The target is the bacterial molybdopterin synthase sulfur carrier subunit.

Target sequence: MTVKVRFFAVLRERTGVSSTVLTFEGSPSVHEAWQLLQQQYPVLGPFSECVTFAVNREYVNQHHRLHDGDELALIPPVSGGCDREVQ

Starting nanobody, numbered sequentially along the chain: QVQLQESGGGVVGPGGSLRLACAFSGRTFSDYIMAWFRQTPGEERDFVAAIGSSSGLKSYGDFVEGRFTITRDNAKNTVNLQMNFLKPEDTADYYCAAYDPYSGNPRYAYWGQGTQVTVSS

Folding the sequences together gives this model.
């Protein structure tokens, strides 16, 4: 089973890719997928508090369960990201 | 408090196979995301593979191209990397890493000391 992950805006710039693929056997949550992606792309870590998730073009929360063939979109805030939150 | 010990590295010819193992101790293994990274001297660490704690979620670096398989055995507290069809560019030190998904900070991931893989042409 697979999920296609899409990176938008600053996330695409920071990771250097527009998409990647996750494989799984169970029923992973969006939260679990986000945690795994941060290991593959450490630059995502600063966005944990501000990233928005969508599955198949519908906004979801981090508890949403992923299914085979889903597309998970990672959408940063419009204001240019949260890696400047101390400024 | 978490300790990681890699094993299974060695020297093989092109097209050969190796199976790396990482023994985990010190905390509850099933709570951790496990990963493999590799590094050549003078270069940044490359992501190889990761495996989720409970969901069976897996991710691979693009260079893997279906040649490697990550697995975990929660009864034995081990994670393995099966490496098939090895190429000279796979020559590197391979590091096991552990991440607590509830720590809130990936900078606190635990690392092993590494095991050398050499693919001689």
């Amino acid at each position: 089973m697979t999920v296609k992950v899409r990176f938008f805006a600053v996330l695409r710039e920071r990771t250097g890719v527009s998409s990647t693929v996750l494989t799984f056997e169970g029923s992973p949550s969006v939260h679990e997928a986000w945690q795994l992606l941060q290991q593959q792309y450490p630059v995502l870590g600063p966005f944990s508090e501000c990233v928005t998730f969508a599955v198949n073009r519908e906004y979801v929360n981090q508890h949403h369960r992923l299914h085979d063939g889903d597309e998970l979109a990672l959408i940063p805030p419009v204001s240019g990201g949260c890696d400047r939150e101390v400024q | 408090q978490v300790q990681l010990q890699e094993s299974g590295g060695g020297v093989v010819g092109p097209g050969g196979s190796l199976r790396l193992a990482c023994a985990f101790s010190g905390r509850t293994f099933s709570d951790y995301i496990m990963a493999w990274f590799r590094q050549t001297p003078g270069e940044e660490r490359d992501f190889v593979a990761a495996i989720g704690s409970s969901s069976g979620l897996k991710s691979y670096g693009d260079f893997v191209e279906g040649r490697f398989t990550i697995t975990r055995d929660n009864a034995k507290n081990t994670v393995n990397l099966q490496m098939n069809f090895l190429k000279p560019e796979d020559t590197a030190d391979y590091y096991c890493a552990a991440y607590d998904p509830y720590s809130g900070n990936p900078r606190y991931a635990y690392w092993g000391q590494g095991t050398q893989v050499t693919v001689s042409s």

All structures and binding outcomes here are computational predictions rather than measurements.

## Variant 1: positions 33, 50 and 99

Leucine in place of Ile33, tyrosine in place of Ala50 and glutamine in place of Tyr99 are together predicted to weaken binding. The original residues line a target helix: Ile33 against its Gln35 and Leu36, Ala50 against Leu36, and Tyr99 against Gln39. The variant has no reliable pose, perhaps because tyrosine overfills alanine's space, so the starting design remains the parent sequence.

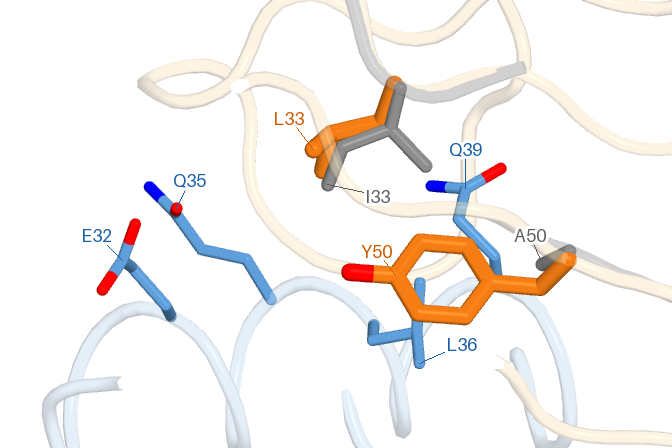
Leu33 and Tyr50 overlaid on the parent pose near target Gln35, Leu36 and Gln39, with old side chains gray, new ones orange and target residues blue. These views use one predicted model apiece and draw its polar contacts as dashes; the text follows the consensus of the predictions, so the two can differ.

## Variant 2: position 102

With arginine in place of Tyr102 in CDR3, predicted binding is stronger. The tyrosine only grazes target His31, and the arginine finds no stable partner. Binder Leu57 meanwhile trades contact with target Leu36 for Glu32. These changes do not clearly explain the gain, but Arg102 joins the parent sequence.

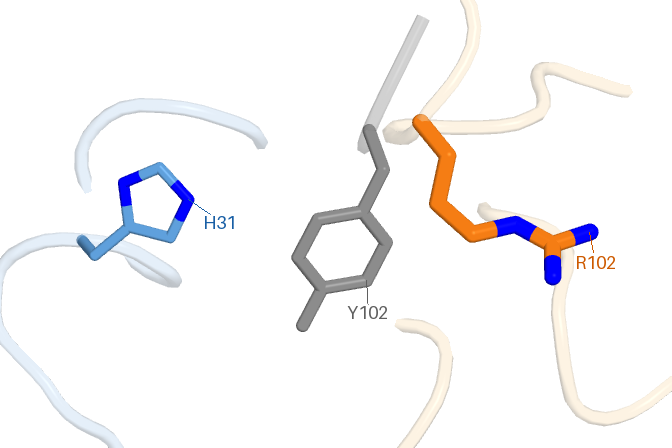
Arginine in place of Tyr102, near target His31.

## Variant 3: positions 56, 57 and 108

Methionine in place of Gly56, glutamine in place of Leu57 and lysine in place of Tyr108 make the nanobody much less likely to bind, by the model. In the parent, Leu57 of CDR2 nestles among target Leu22, Phe24, Pro28, Glu32 and Ala33, while Gly56 skims the neighboring strand and Tyr108 meets target Gln39. No dependable pose remains. A polar amide may suit Leu57's largely hydrophobic pocket poorly, though any of the substitutions could contribute.

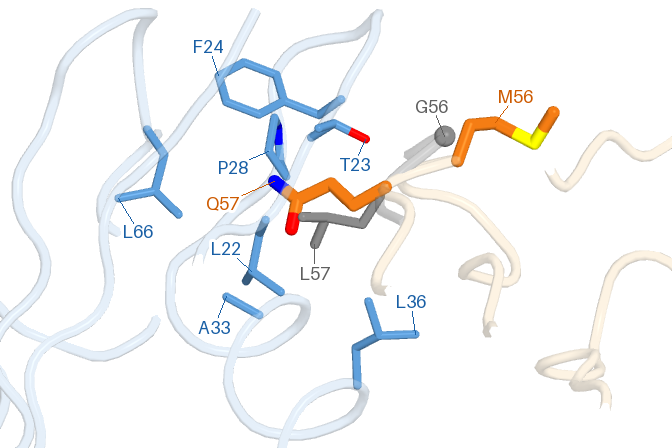
Gln57 and Met56 overlaid on the parent pose near target Leu22, Phe24 and Pro28.

## Variant 4: positions 57, 99 and 108

A variant with tyrosine in place of Leu57, phenylalanine in place of Tyr99 and arginine in place of Tyr108 scores far below the parent. Both original tyrosines rest on target Gln39, so this set disturbs the helix contacts as well as the pocket. The model cannot place the binder confidently, and the effects cannot be separated.

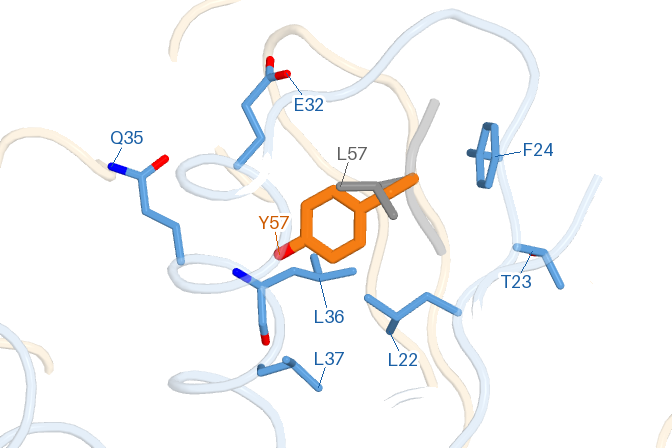
Tyr57 overlaid on the parent pose near target Leu22, Phe24 and Leu36.

## Variant 5: position 57

Histidine in place of Leu57, on its own, is predicted to weaken binding sharply. Leucine's contacts with the target pocket give way to an uncertain pose, so one substitution here is enough to undo the modelled interface. A flat, polar ring probably cannot reproduce the fit of a branched hydrocarbon against target Leu22, Phe24 and Ala33.

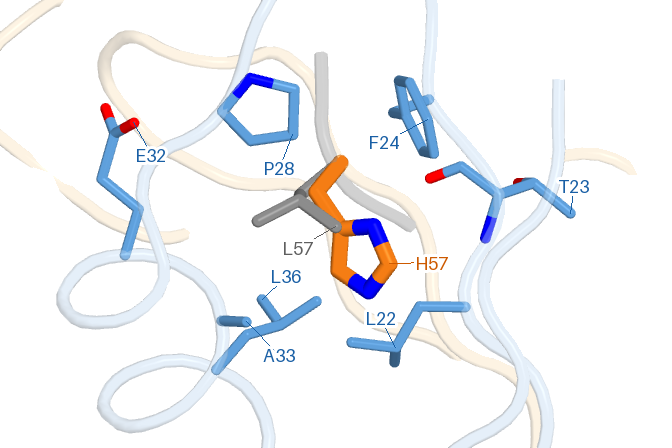
His57 overlaid on the parent pose near target Leu22, Phe24, Pro28 and Ala33.

## Variant 6: positions 55, 57 and 58

Combining arginine in place of Ser55, tryptophan in place of Leu57 and glycine in place of Lys58 gives far weaker predicted binding. Ser55 normally touches target Pro28, and the Lys58 backbone hydrogen-bonds to that of target Thr23. No credible pose emerges. Tryptophan may be too large for the pocket, and glycine may loosen the backbone pairing.

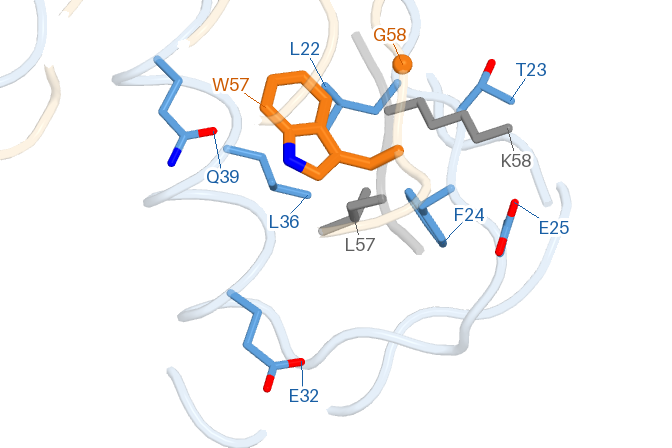
Trp57 and Gly58 near target Leu22, Thr23 and Phe24.

## Variant 7: position 108

Glutamate in place of Tyr108 leaves predicted binding about the same. The tyrosine's packing against target Gln39 disappears, and glutamate makes no lasting contact, suggesting that this CDR3 ring is dispensable. The parent sequence keeps Tyr108.

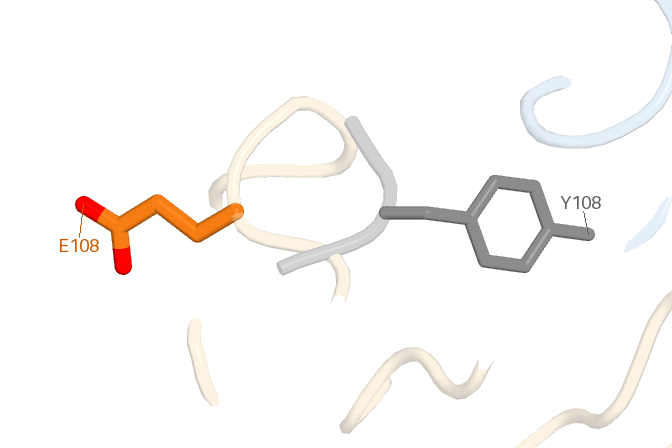
Glutamate in place of Tyr108, with the parent binder overlaid on the new pose.

## Variant 8: positions 59, 101 and 106

With phenylalanine in place of Ser59, leucine in place of Pro101 and leucine in place of Pro106, the design greatly underperforms the parent in silico. In the parent, Ser59 hydrogen-bonds to target Gln40, Pro101 brushes Gln35, and the Pro106 backbone bonds to Gln39. The variant lacks a trustworthy pose. Exchanging serine's hydroxyl for a bulky ring is one plausible cause.

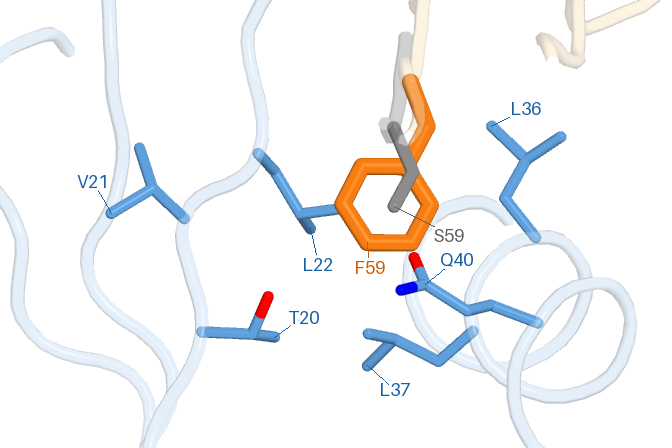
Phe59 near target Leu22, Leu36 and Gln40.

## Variant 9: position 52

Alanine in place of Gly52 scores level with the parent. Either CDR2 residue makes only marginal contact with target Leu36, although binder Leu57 regains its packing there. The methyl group seems tolerated without adding much, and Gly52 stays.

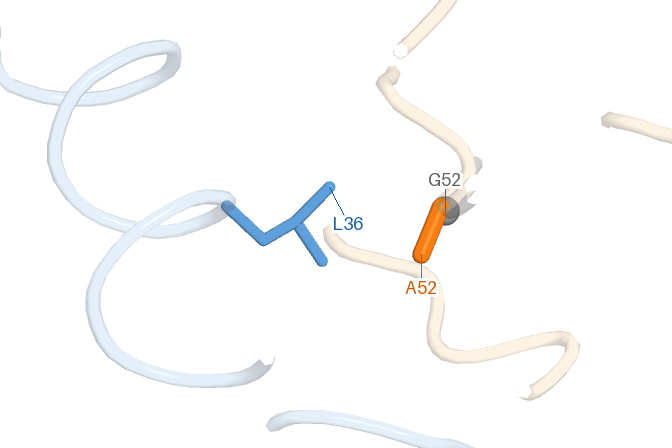
Alanine in place of Gly52, near target Leu36.

## Variant 10: positions 33, 57 and 106

Predicted binding is much weaker with lysine in place of Ile33, proline in place of Leu57 and leucine in place of Pro106. The model finds no settled pose. Lysine brings charge where Ile33 lies against target Gln35, while proline shortens the pocket side chain and constrains the CDR2 backbone. Either could be costly.

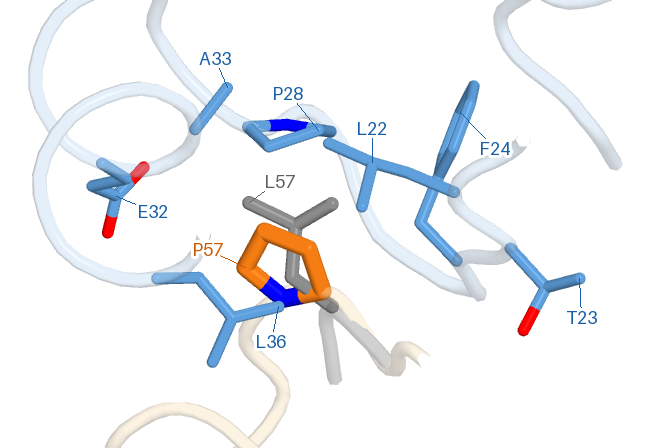
Pro57 overlaid on the parent pose near target Leu22, Phe24 and Ala33.

## Variant 11: positions 51, 57 and 106

Tryptophan in place of Ile51, valine in place of Leu57 and serine in place of Pro106 score well below the parent. Ile51 has little contact with target Leu36, so tryptophan might instead disturb the nanobody's own packing. Valine is hydrophobic but may not reach as far into the pocket as leucine. Without a reliable pose, both explanations are tentative.

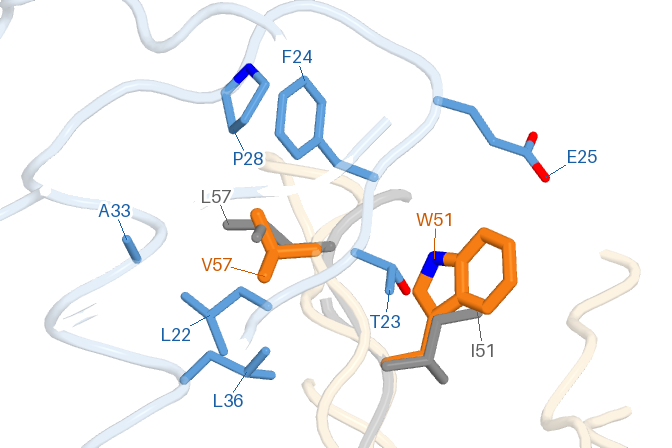
Val57 and Trp51 overlaid on the parent pose near target Phe24, Pro28 and Leu36.

## Variant 12: positions 101, 105 and 106

Alanine in place of Pro101, aspartate in place of Asn105 and leucine in place of Pro106 are predicted to strengthen binding. Ala101 makes a backbone hydrogen bond to target Gln35, which proline only brushes. Leu106 packs against the same glutamine, giving up proline's backbone bond to target Gln39. Position 105 has no consistent contact either way.

Removing two prolines may let CDR3 settle against the helix, and Leu106 alone now looks an unlikely explanation for variants 8 and 10. All three substitutions enter the parent sequence.

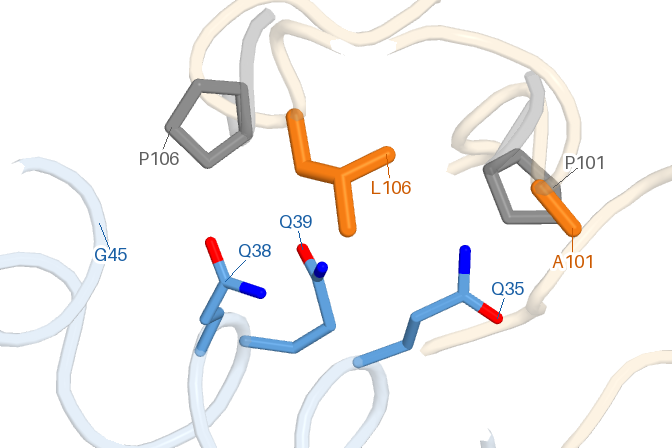
Leu106 and Ala101 near target Gln35, Gln38 and Gln39.

## Variant 13: positions 33, 55 and 99

The model finds binding far less likely with aspartate in place of Ile33, phenylalanine in place of Ser55 and asparagine in place of Tyr99. The replaced residues touch target Gln35, Pro28 and Gln39, respectively, and no convincing pose survives. Burying aspartate's charge against the helix could be unfavorable, as could crowding the target loop with phenylalanine.

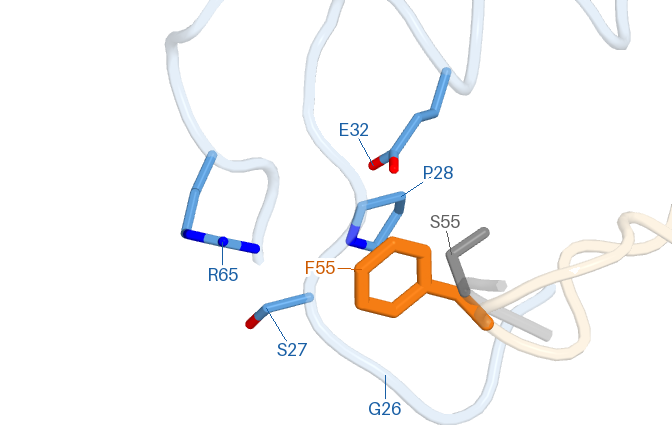
Phe55 near target Gly26, Ser27 and Pro28.

## Variant 14: positions 52, 55 and 57

Leucine in place of Gly52, glycine in place of Ser55 and isoleucine in place of Leu57 markedly weaken predicted binding. The pose shifts: Leu52 packs against target Glu32 and Leu36, Gly55 loses contact, and Ile57 sits outside the pocket on target Gly26, Ser27 and Pro28.

Binder Lys58 switches its backbone pairing from target Thr23 to Glu25, adding a salt bridge there. Binder Ala50 loses target Leu36, and Ser54 its hydrogen bond to target Glu32. The new contacts apparently cannot make up for the vacated pocket, whether Leu52's bulk or isoleucine's shape drives the move.

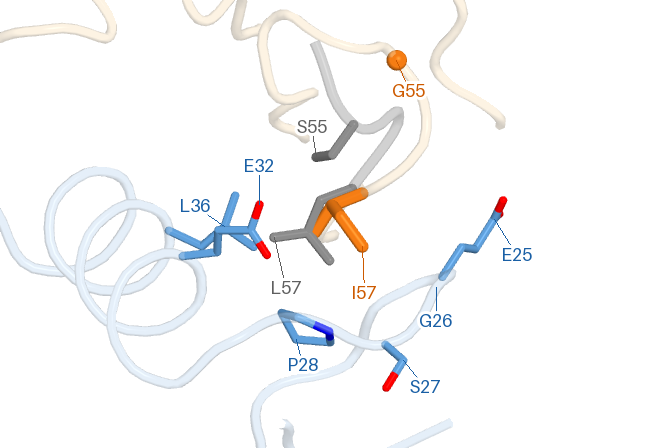
Ile57 and Gly55 near target Gly26, Ser27 and Pro28, with the parent binder overlaid on the new pose.

## Variant 15: positions 56, 99 and 108

With alanine in place of Gly56, serine in place of Tyr99 and histidine in place of Tyr108, the variant outperforms the parent in silico by a wide margin. Ser99 hydrogen-bonds to target Gln39, replacing tyrosine's packing. Ala56, like glycine, only skims target Thr23, Phe24 and Glu25, and neither residue at position 108 holds a contact.

Binder Ile33 gains target Leu36 and Gln39, and Ala50 also reaches Gln39, although Ala101 loses its bond to target Gln35. The small serine may let the helix sit closer, but its contribution is not isolated. All three substitutions are carried forward.

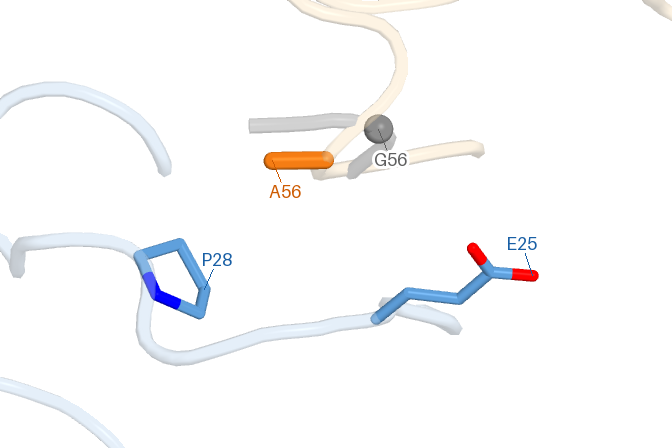
Alanine in place of Gly56, near target Glu25 and Pro28.

## Variant 16: position 52

In this new background, alanine in place of Gly52 makes no appreciable difference to predicted binding. Its contact with target Leu36 remains slight, while binder Ser59 picks up packing against that leucine. The parent sequence is unchanged.

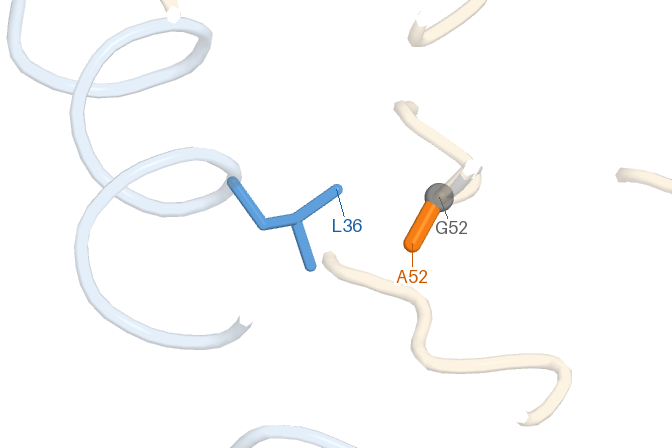
Alanine in place of Gly52, beside target Leu36.

## What the predictions favor

Variant 15 is the best design overall, with a confidently modelled interface and far stronger predicted binding than the start. It carries Ala56, Ser99, Ala101, Arg102, Asp105, Leu106 and His108.

Final sequence: QVQLQESGGGVVGPGGSLRLACAFSGRTFSDYIMAWFRQTPGEERDFVAAIGSSSALKSYGDFVEGRFTITRDNAKNTVNLQMNFLKPEDTADYYCAASDARSGDLRHAYWGQGTQVTVSS

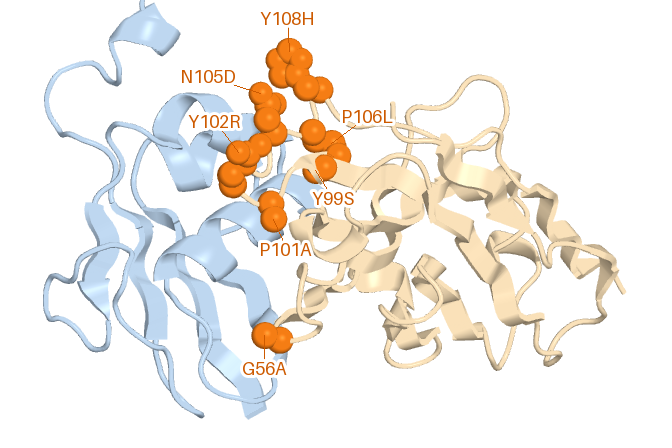
The final complex, with the target pale blue, the binder pale orange and side chains that differ from the start as orange spheres.

The predictions favor leucine at binder position 57, filling the pocket of target Leu22, Phe24, Pro28, Glu32, Ala33 and Leu36, with binder Lys58 pairing its backbone to target Thr23. Every variant replacing Leu57 scores far lower, although only histidine is tested alone.

Along the target helix, the best model uses nonpolar packing from binder Ile33, Phe47 and Ala50, plus small hydrogen-bonding side chains: Ser59 to target Gln40 and Ser99 to target Gln39. Binder backbone bonds run from Tyr60 to target Gln40, from Ser103 to Gln38, and from Gly104 to Gln35 and Gln39, while binder Leu106 ends up against target Pro42.

Binder position 52 accepts glycine or alanine, and position 108 needs no aromatic ring. Beyond keeping Leu57, the predictions argue for avoiding charge at position 33 and bulk at 50, 51, 52, 55 and 59, though these cautions rest on combined substitutions.